# A nanobody against a Paramecium cystatin domain-containing protein

An isoleucine stands at the end of a strand in the cystatin domain-containing protein of Paramecium, just where the chain turns into a short hydrophobic loop. This region was the target for a series of nanobody mutants, each compared with the current lead, the best design up to that point. All structures and binding outcomes described here were computed, and none was measured.

Target sequence: MNITIIVLITILLIAQGKRHIIENKMHKKQQLEGGISWESPESFHNDEDYQKAIEKARHEFHQVCHLSVDITWVRVDKVGFQIVAGVMWWLEVELSDDKVYEMKVYQELEGTFKLVECSK

Starting nanobody: QVQLVESGGGVVQPGRSLRLSCAASGFTISKRAMGWYRQAPGKQRELVASIFGSRGRTNYADSVKGRFTISRDNSKNTMYLQMNSLKPEDTAVYYCATVDYSGGPLSDFDHWGQGTQVTVSS

Co-folded model of the target and the binder:
């Protein structure tokens, strides 16, 4: 089984409700690899990787967050990132249902982006 | 063979500066996640600073923000840690590390240098 299949299985496990185990691993990894670098979204205005992360989240959030297509993107309230094997982008996003969602976008070493987590 | 060699440690007084170097061989540092870790006696190893990607995105532990600067010189395949305003709490063995693992968001740093001692004496 190659690494691509392992990554896909991991993503499916997140989607199938094994979120608690993965959240615990990410919390532990956060302690070992340093904290999240939080900055205002305005600080990332000219950041090409941030813009790609936002574009991916805007494209995928209906499916990953299990939301109706009628819910629209309003604004990013808060941005953080964490360097792991790539970059994990931590976004607090306000949507048109007046709720704030936590979205995590993983930036891979090869430059591919994927929305890997969405929660209220 | 991947190899990381740290240098530049020493004994310094509080408030002074040191610059650590991490010479890398067996891979190109410019497109990999690389980091500086430190371990004080009796404590777990902790990430101090990291750098990722061709544009050199950086991240720092809260305890060193504003005092330490990670950088690299791709022509020398070398990463640096500029440590300013050193405190006794910065006393530790400093390691450079890299991750070559593209298996997803939970990949761990898996290649380490031998370490260099930094001692900040009061």

Residues are numbered sequentially along each chain, without an antibody numbering scheme.

## 1. G104I

The first mutant replaced Gly104 in the nanobody's third binding loop, CDR3. The starting design could not be placed reliably on the target, so the glycine's partners were unknown. Placed in the current lead, G104I shifted predicted binding unfavorably and was dropped. The mutant's position was also uncertain, though a branched side chain may have restricted a bend that glycine allowed.

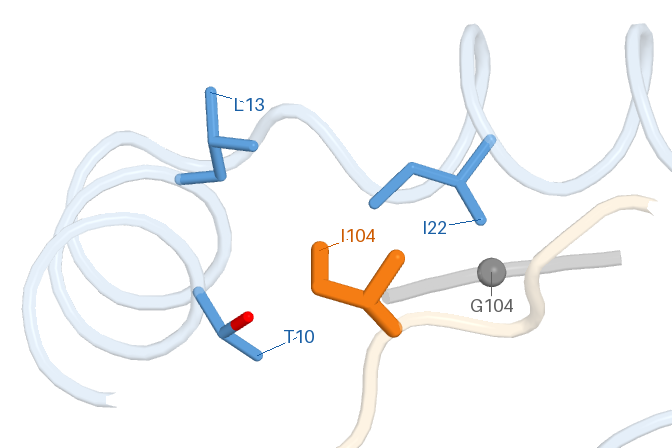
G104I near target Thr10, Leu13 and Ile22, with the old binder laid onto the new pose, the old side chain gray, the new one orange and target residues blue. Each close-up shows one of several predicted models, with close polar atoms joined by dashes; a bond that most other predictions lack is treated as absent in the text.

## 2. K31M and V99L

K31M removed a positive charge from CDR1, and V99L lengthened a hydrophobic side chain in CDR3. Neither original residue had assignable contacts. With both included, the binder was expected to underperform the current lead. No dependable pose emerged to explain the loss, and the pair was set aside.

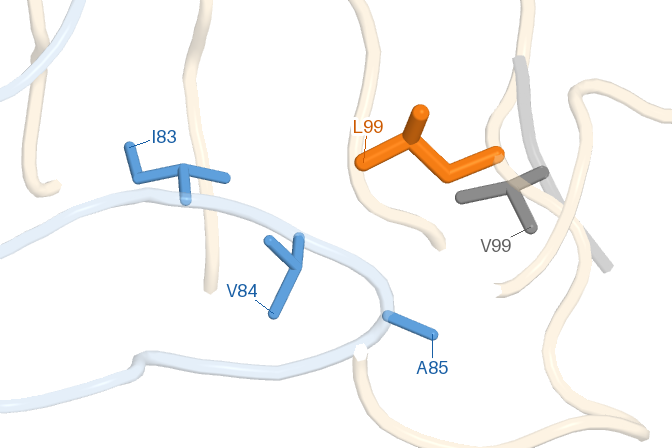
V99L beside target Ile83, Val84 and Ala85, with the old binder superimposed on the new pose.

## 3. S102D

Ser102 in CDR3, whose surroundings were unresolved, became a negatively charged aspartate. The computed outcome was no real change in binding. The aspartate could not be located against the target either, and serine stayed.

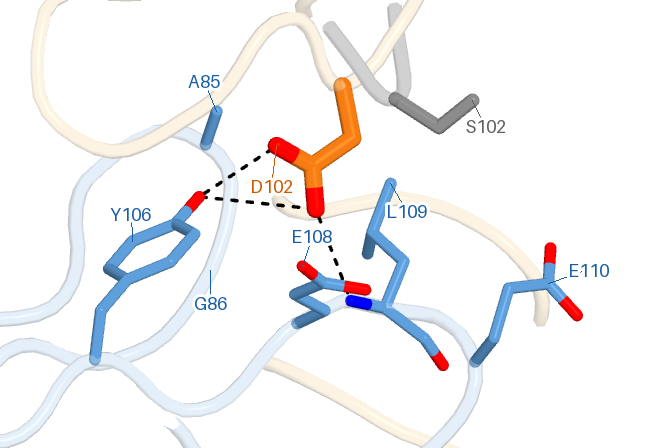
S102D with target Ala85, Tyr106, Glu108, Leu109 and Glu110.

## 4. V99I and F109N

Two CDR3 residues without established partners changed together: Val99 gained a carbon, and Phe109 traded its ring for a small amide. The pair weakened predicted binding and was not kept. Loss of aromatic surface was a possible cause, but the pose remained unsettled and neither change was tested alone.

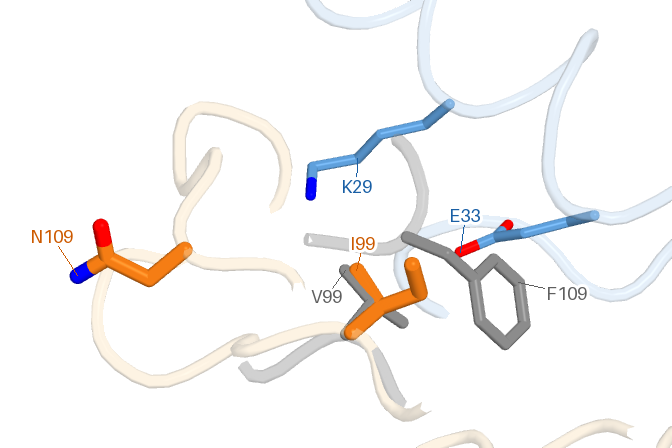
V99I and F109N with target Lys29 and Glu33, the old binder overlaid on the new pose.

## 5. R57Y and P105T

Arg57 in CDR2 became an uncharged aromatic residue, while Pro105 in CDR3 became a more flexible threonine. Their original contacts were undetermined. Against the target, the changes made for a worse binder in the prediction, and the current lead stood. Without a trustworthy pose, the loss had no clear structural explanation.

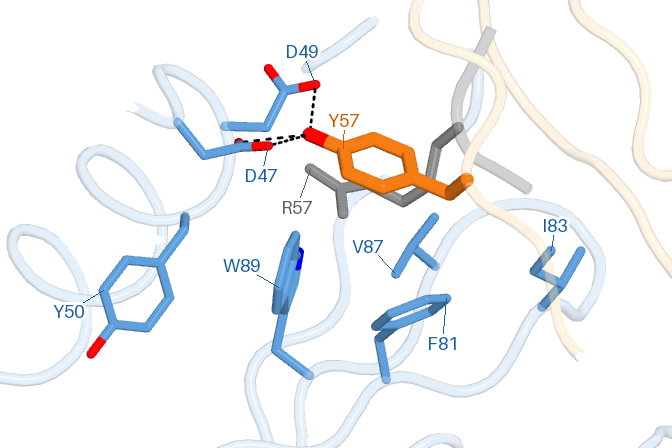
R57Y among target Asp47, Asp49, Phe81, Val87 and Trp89.

## 6. P105L

The binder's Pro105, still without known partners, was next changed alone. If leucine was introduced, binding was expected to weaken, so proline remained. The leucine's contacts were uncertain too. Since proline restrains the backbone, both leucine and the earlier threonine may have loosened a useful loop shape.

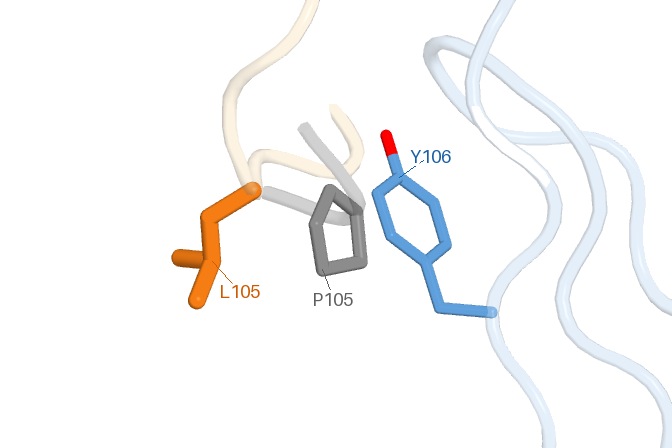
P105L near target Tyr106, with the old binder laid onto the new pose.

## 7. R57M

This change kept a long side chain at binder position 57 but removed the charge of the arginine, whose contacts were still undefined. In the current lead, R57M moved modelled binding in an unfavorable direction and was discarded. No reliable pose resulted. Methionine and tyrosine had both appeared in poorer mutants, suggesting that the positive charge was useful.

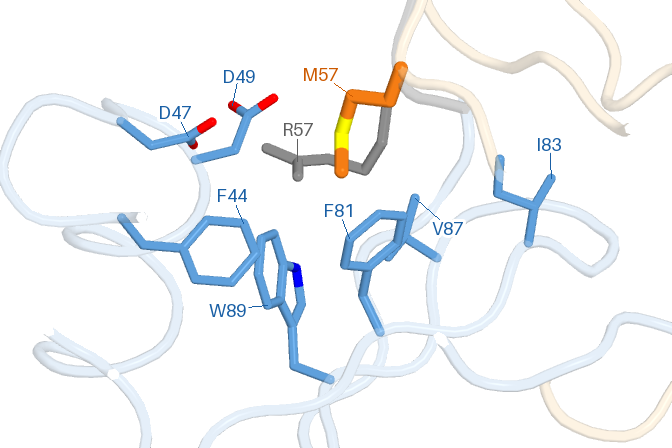
R57M with target Phe44, Asp47, Asp49, Phe81 and Trp89.

## 8. N59Q

Asn59 in CDR2, with no contacts yet established, was extended by one methylene group to glutamine. As long as N59Q was included, the binder was predicted to outbind the current lead, and this mutant took its place.

The complex now had a defined pose. Gln59 hydrogen-bonded to the backbone of target Phe81 and Ile83 and lay against those residues and Gln82. An amide can both donate and accept hydrogen bonds, which suits the exposed edge of a strand, and the extra length may have made that pairing more comfortable.

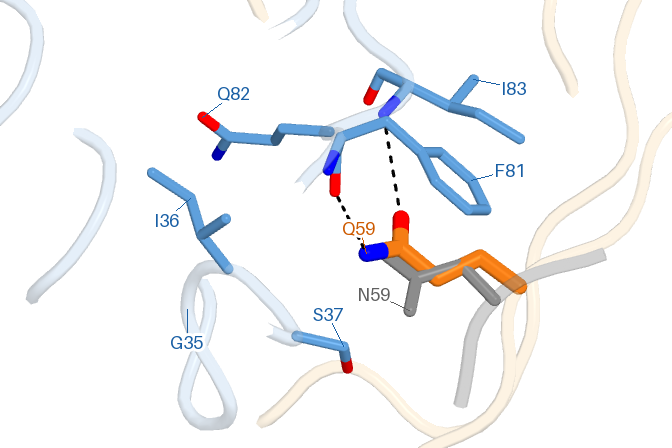
N59Q alongside target Gly35, Ser37, Phe81, Gln82 and Ile83.

## 9. K31M and Q59T

The binder's Lys31, which only grazed target Leu109, became methionine, and Gln59, bonded to the target strand, became threonine. The predicted outcome was a loss of binding, and neither change was retained. The pose became uncertain again. Threonine may have been too short to replace the amide, although K31M, present in two poorer mutants, could also have contributed.

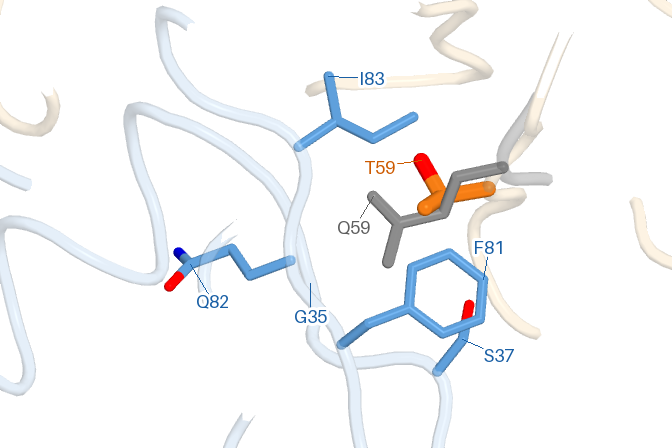
Q59T near target Gly35, Ser37, Phe81, Gln82 and Ile83.

## 10. F52L and Q59Y

In CDR2, leucine replaced Phe52, which rested on target Ile83, Gly86, Val87 and Leu109, while tyrosine replaced the strand-binding Gln59. The pair greatly weakened computed binding and was rejected. The mutant had no dependable placement. It plausibly lost both a broad hydrophobic contact and the amide's hydrogen bonds, but the two costs could not be separated.

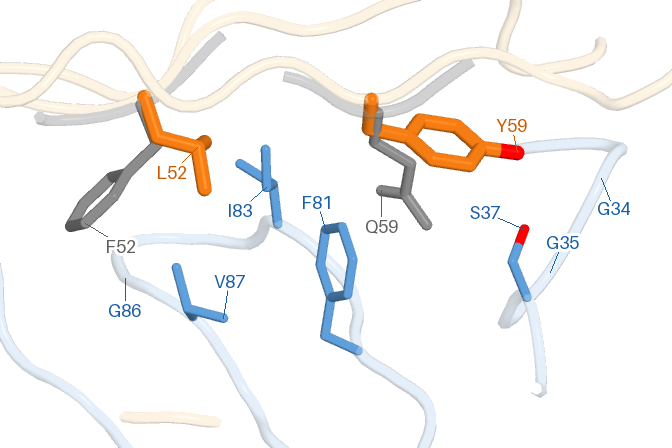
Q59Y and F52L with target Phe81, Ile83, Gly86 and Val87, the mutant laid onto the earlier design's pose.

## 11. S50R and Y101P

Ser50 in CDR2, in contact with target Ile83, became arginine. Tyr101 in CDR3, which leaned on target Leu109, became proline. Against the target, these changes made for a better predicted binder, which became the current lead.

Arg50 kept the contact with Ile83, hydrogen-bonded to its backbone and formed a salt bridge with target Glu33, though it also approached the like charge of target Lys29. Pro101 only brushed Leu109. The arginine's polar contacts may have supplied the gain, or proline may have stiffened CDR3 usefully.

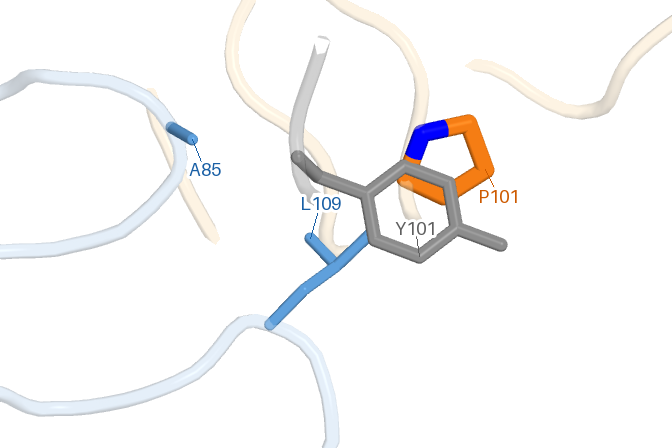
Y101P beside target Ala85 and Leu109.

## 12. R55P and L106Y

Proline replaced Arg55 in CDR2, which formed salt bridges with target Glu48 and Asp49 but lay near the positive target Lys52. Tyrosine replaced Leu106 in CDR3, which touched target Ile22, Lys25 and Met26. If both were introduced, binding was predicted to improve, and they were carried forward.

Pro55 had no lasting contact with the target. The binder's Tyr106 occupied a different patch, against target Met88 and Glu117, with a hydrogen bond to the glutamate. Binder Phe109 also gained contact with target Val84. These additions, perhaps with relief of the repulsion near Lys52, apparently outweighed the lost salt bridges, though neither change was isolated.

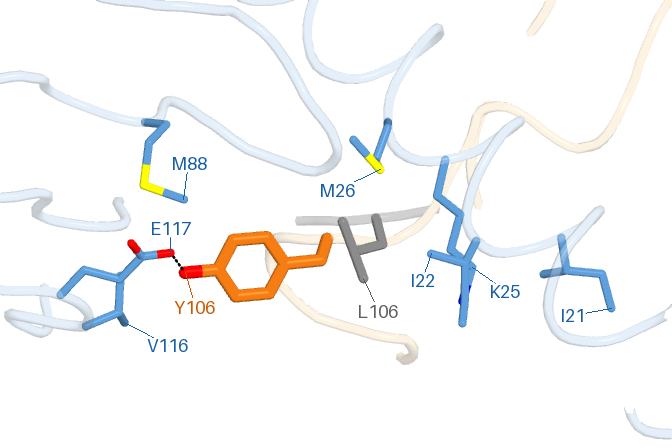
L106Y with target Ile22, Lys25, Met26, Met88 and Glu117.

## 13. G104R

The binder's Gly104, in marginal contact with target Ala85 and Tyr106, became arginine. Placed in the current lead, G104R shifted predicted binding sharply for the worse, so glycine stayed.

The arginine scarcely reached Ala85. Elsewhere, binder Ala33 lost its contact with that alanine, and binder Tyr106 no longer rested against target Glu117. Together with G104I, this suggested that the loop needed glycine's small size or backbone freedom.

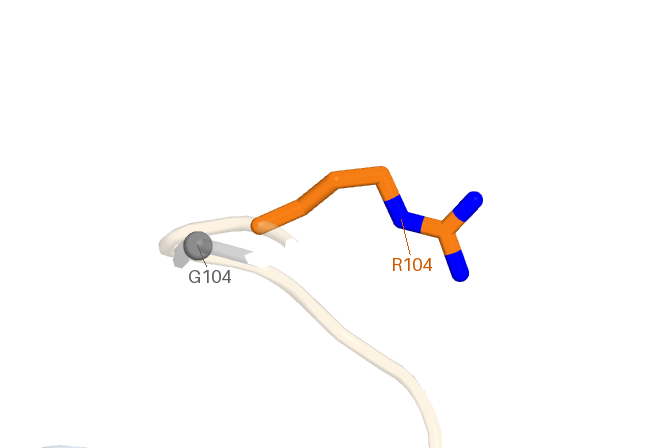
G104R, with no target residue close enough to be drawn.

## 14. Q59N and P101G

Binder Gln59, bonded to the backbone of target Phe81 and Ile83, reverted to asparagine. Binder Pro101, now lightly touching target Ala85, became glycine. With this pair included, the binder was expected to fall far short of the current lead, which was retained.

Asn59 kept both backbone partners and added hydrogen bonds to target Ser37 and the backbone of Gly35, while Gly101 still skimmed Ala85. Binder Pro105 gained contact with target Met88, and Phe109 lost target Val84. These contacts did not explain so large a loss. Added flexibility at position 101 may have been costly, and asparagine had already ranked below glutamine at position 59.

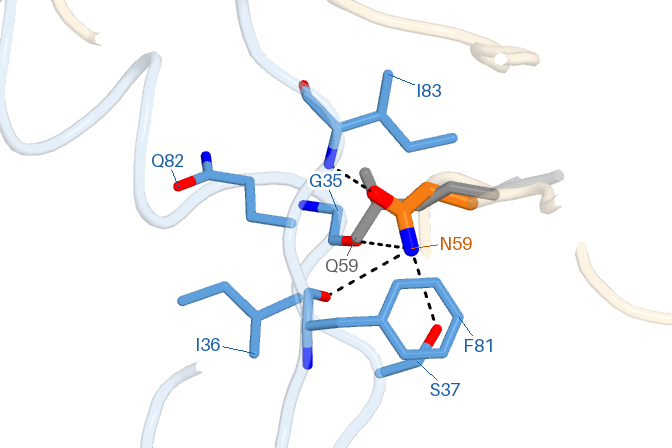
Q59N among target Gly35, Ser37, Phe81, Gln82 and Ile83.

## 15. R50L

In the current lead, Arg50 lay against target Ile83 and hydrogen-bonded to its backbone. The modelled outcome of replacing it with leucine was a large loss of binding, and the change was dropped.

Leu50 touched target Leu32 and Ile83, and the pose shifted. Binder Gln59, Val99 and Pro101 gained contacts with target Phe81, Leu32 and Leu109, respectively, while binder Lys31, Ala33 and Arg57 lost theirs with Leu109, Ala85 and Val87. Hydrophobic packing seemingly could not make up for arginine's hydrogen bond or charge.

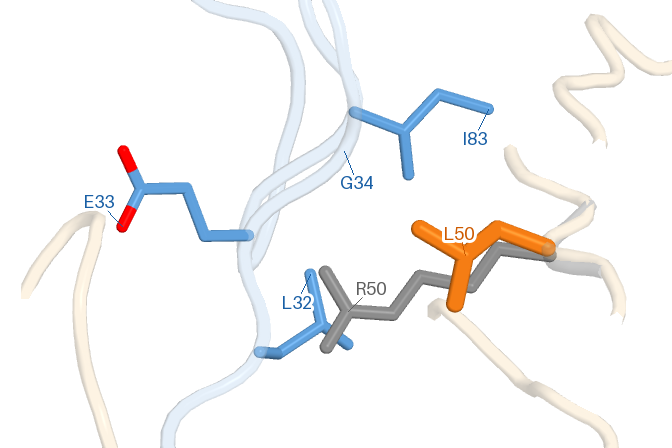
R50L near target Leu32, Glu33, Gly34 and Ile83, with the old binder overlaid on the new pose.

## 16. R50Y

The same Arg50, with its backbone bond to target Ile83, was changed to tyrosine. R50Y severely weakened predicted binding, and arginine was kept. No reliable pose remained. Tyrosine can donate a hydrogen bond, but its rigid, neutral ring probably could not imitate a flexible, charged arginine.

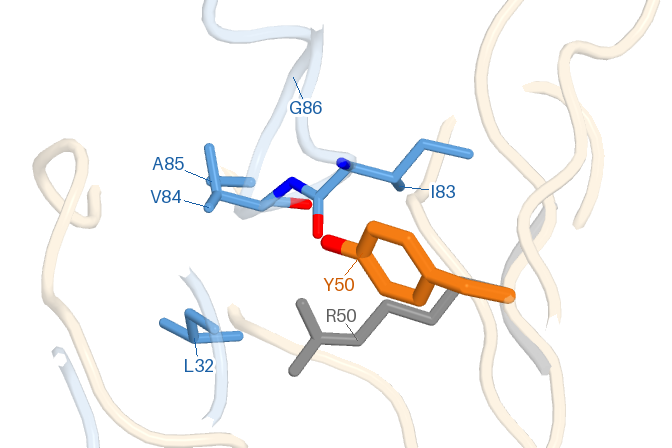
R50Y with target Leu32, Ile83, Val84 and Ala85, the mutant superimposed on the earlier design's pose.

## The resulting design

The best design overall was mutant 12, carrying S50R, R55P, N59Q, Y101P and L106Y. Its predicted binding ranked far above that of the start, and its interface was modelled with moderate confidence.

Final nanobody: QVQLVESGGGVVQPGRSLRLSCAASGFTISKRAMGWYRQAPGKQRELVARIFGSPGRTQYADSVKGRFTISRDNSKNTMYLQMNSLKPEDTAVYYCATVDPSGGPYSDFDHWGQGTQVTVSS

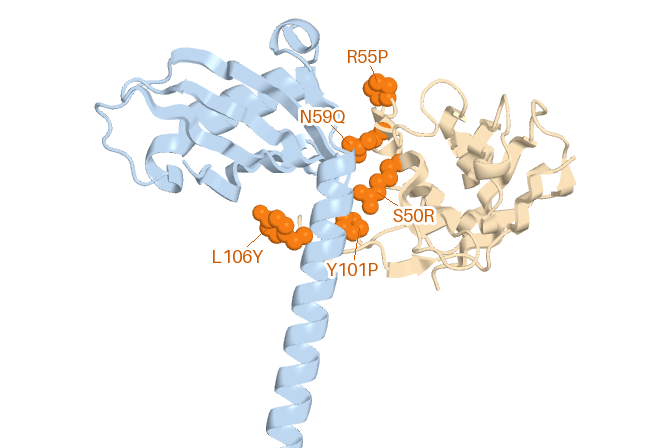
The whole final complex, with the target pale blue, the binder pale orange and side chains that differ from the start shown as orange spheres.

## What this target wants from a binder

The predictions favored a CDR2 that bonded to the target's backbone around Ile83 while covering the neighboring hydrophobic side chains. Arginine at binder position 50 and glutamine at 59 supplied the hydrogen bonds, and single changes supported both choices. The ring of Phe52 covered target Ile83, Gly86, Val87 and Leu109. Arg57 paired with target Asp47 and Asp49 while lying against Phe81, Val87 and Trp89, a role suited to a long, positive side chain.

Around this core, small nonpolar residues at binder positions 33 and 99 met target Ala85, Phe109 covered target Val84, and Lys31 rested on target Leu109. Binder Asp108 formed a salt bridge with target Lys28, Pro105 met the target's Tyr106, and the binder's own Tyr106 offered a ring to target Met88 and a hydrogen bond to Glu117.

The predictions also favored keeping Gly104 and Pro105, probably for the shape of CDR3, and argued against bulk at 104, leucine or tyrosine at 50, and loss of the charge at 57. They disfavored shorter or aromatic replacements for Gln59, glycine at 101 and loss of the rings at 52 and 109, though most of that evidence came from paired changes.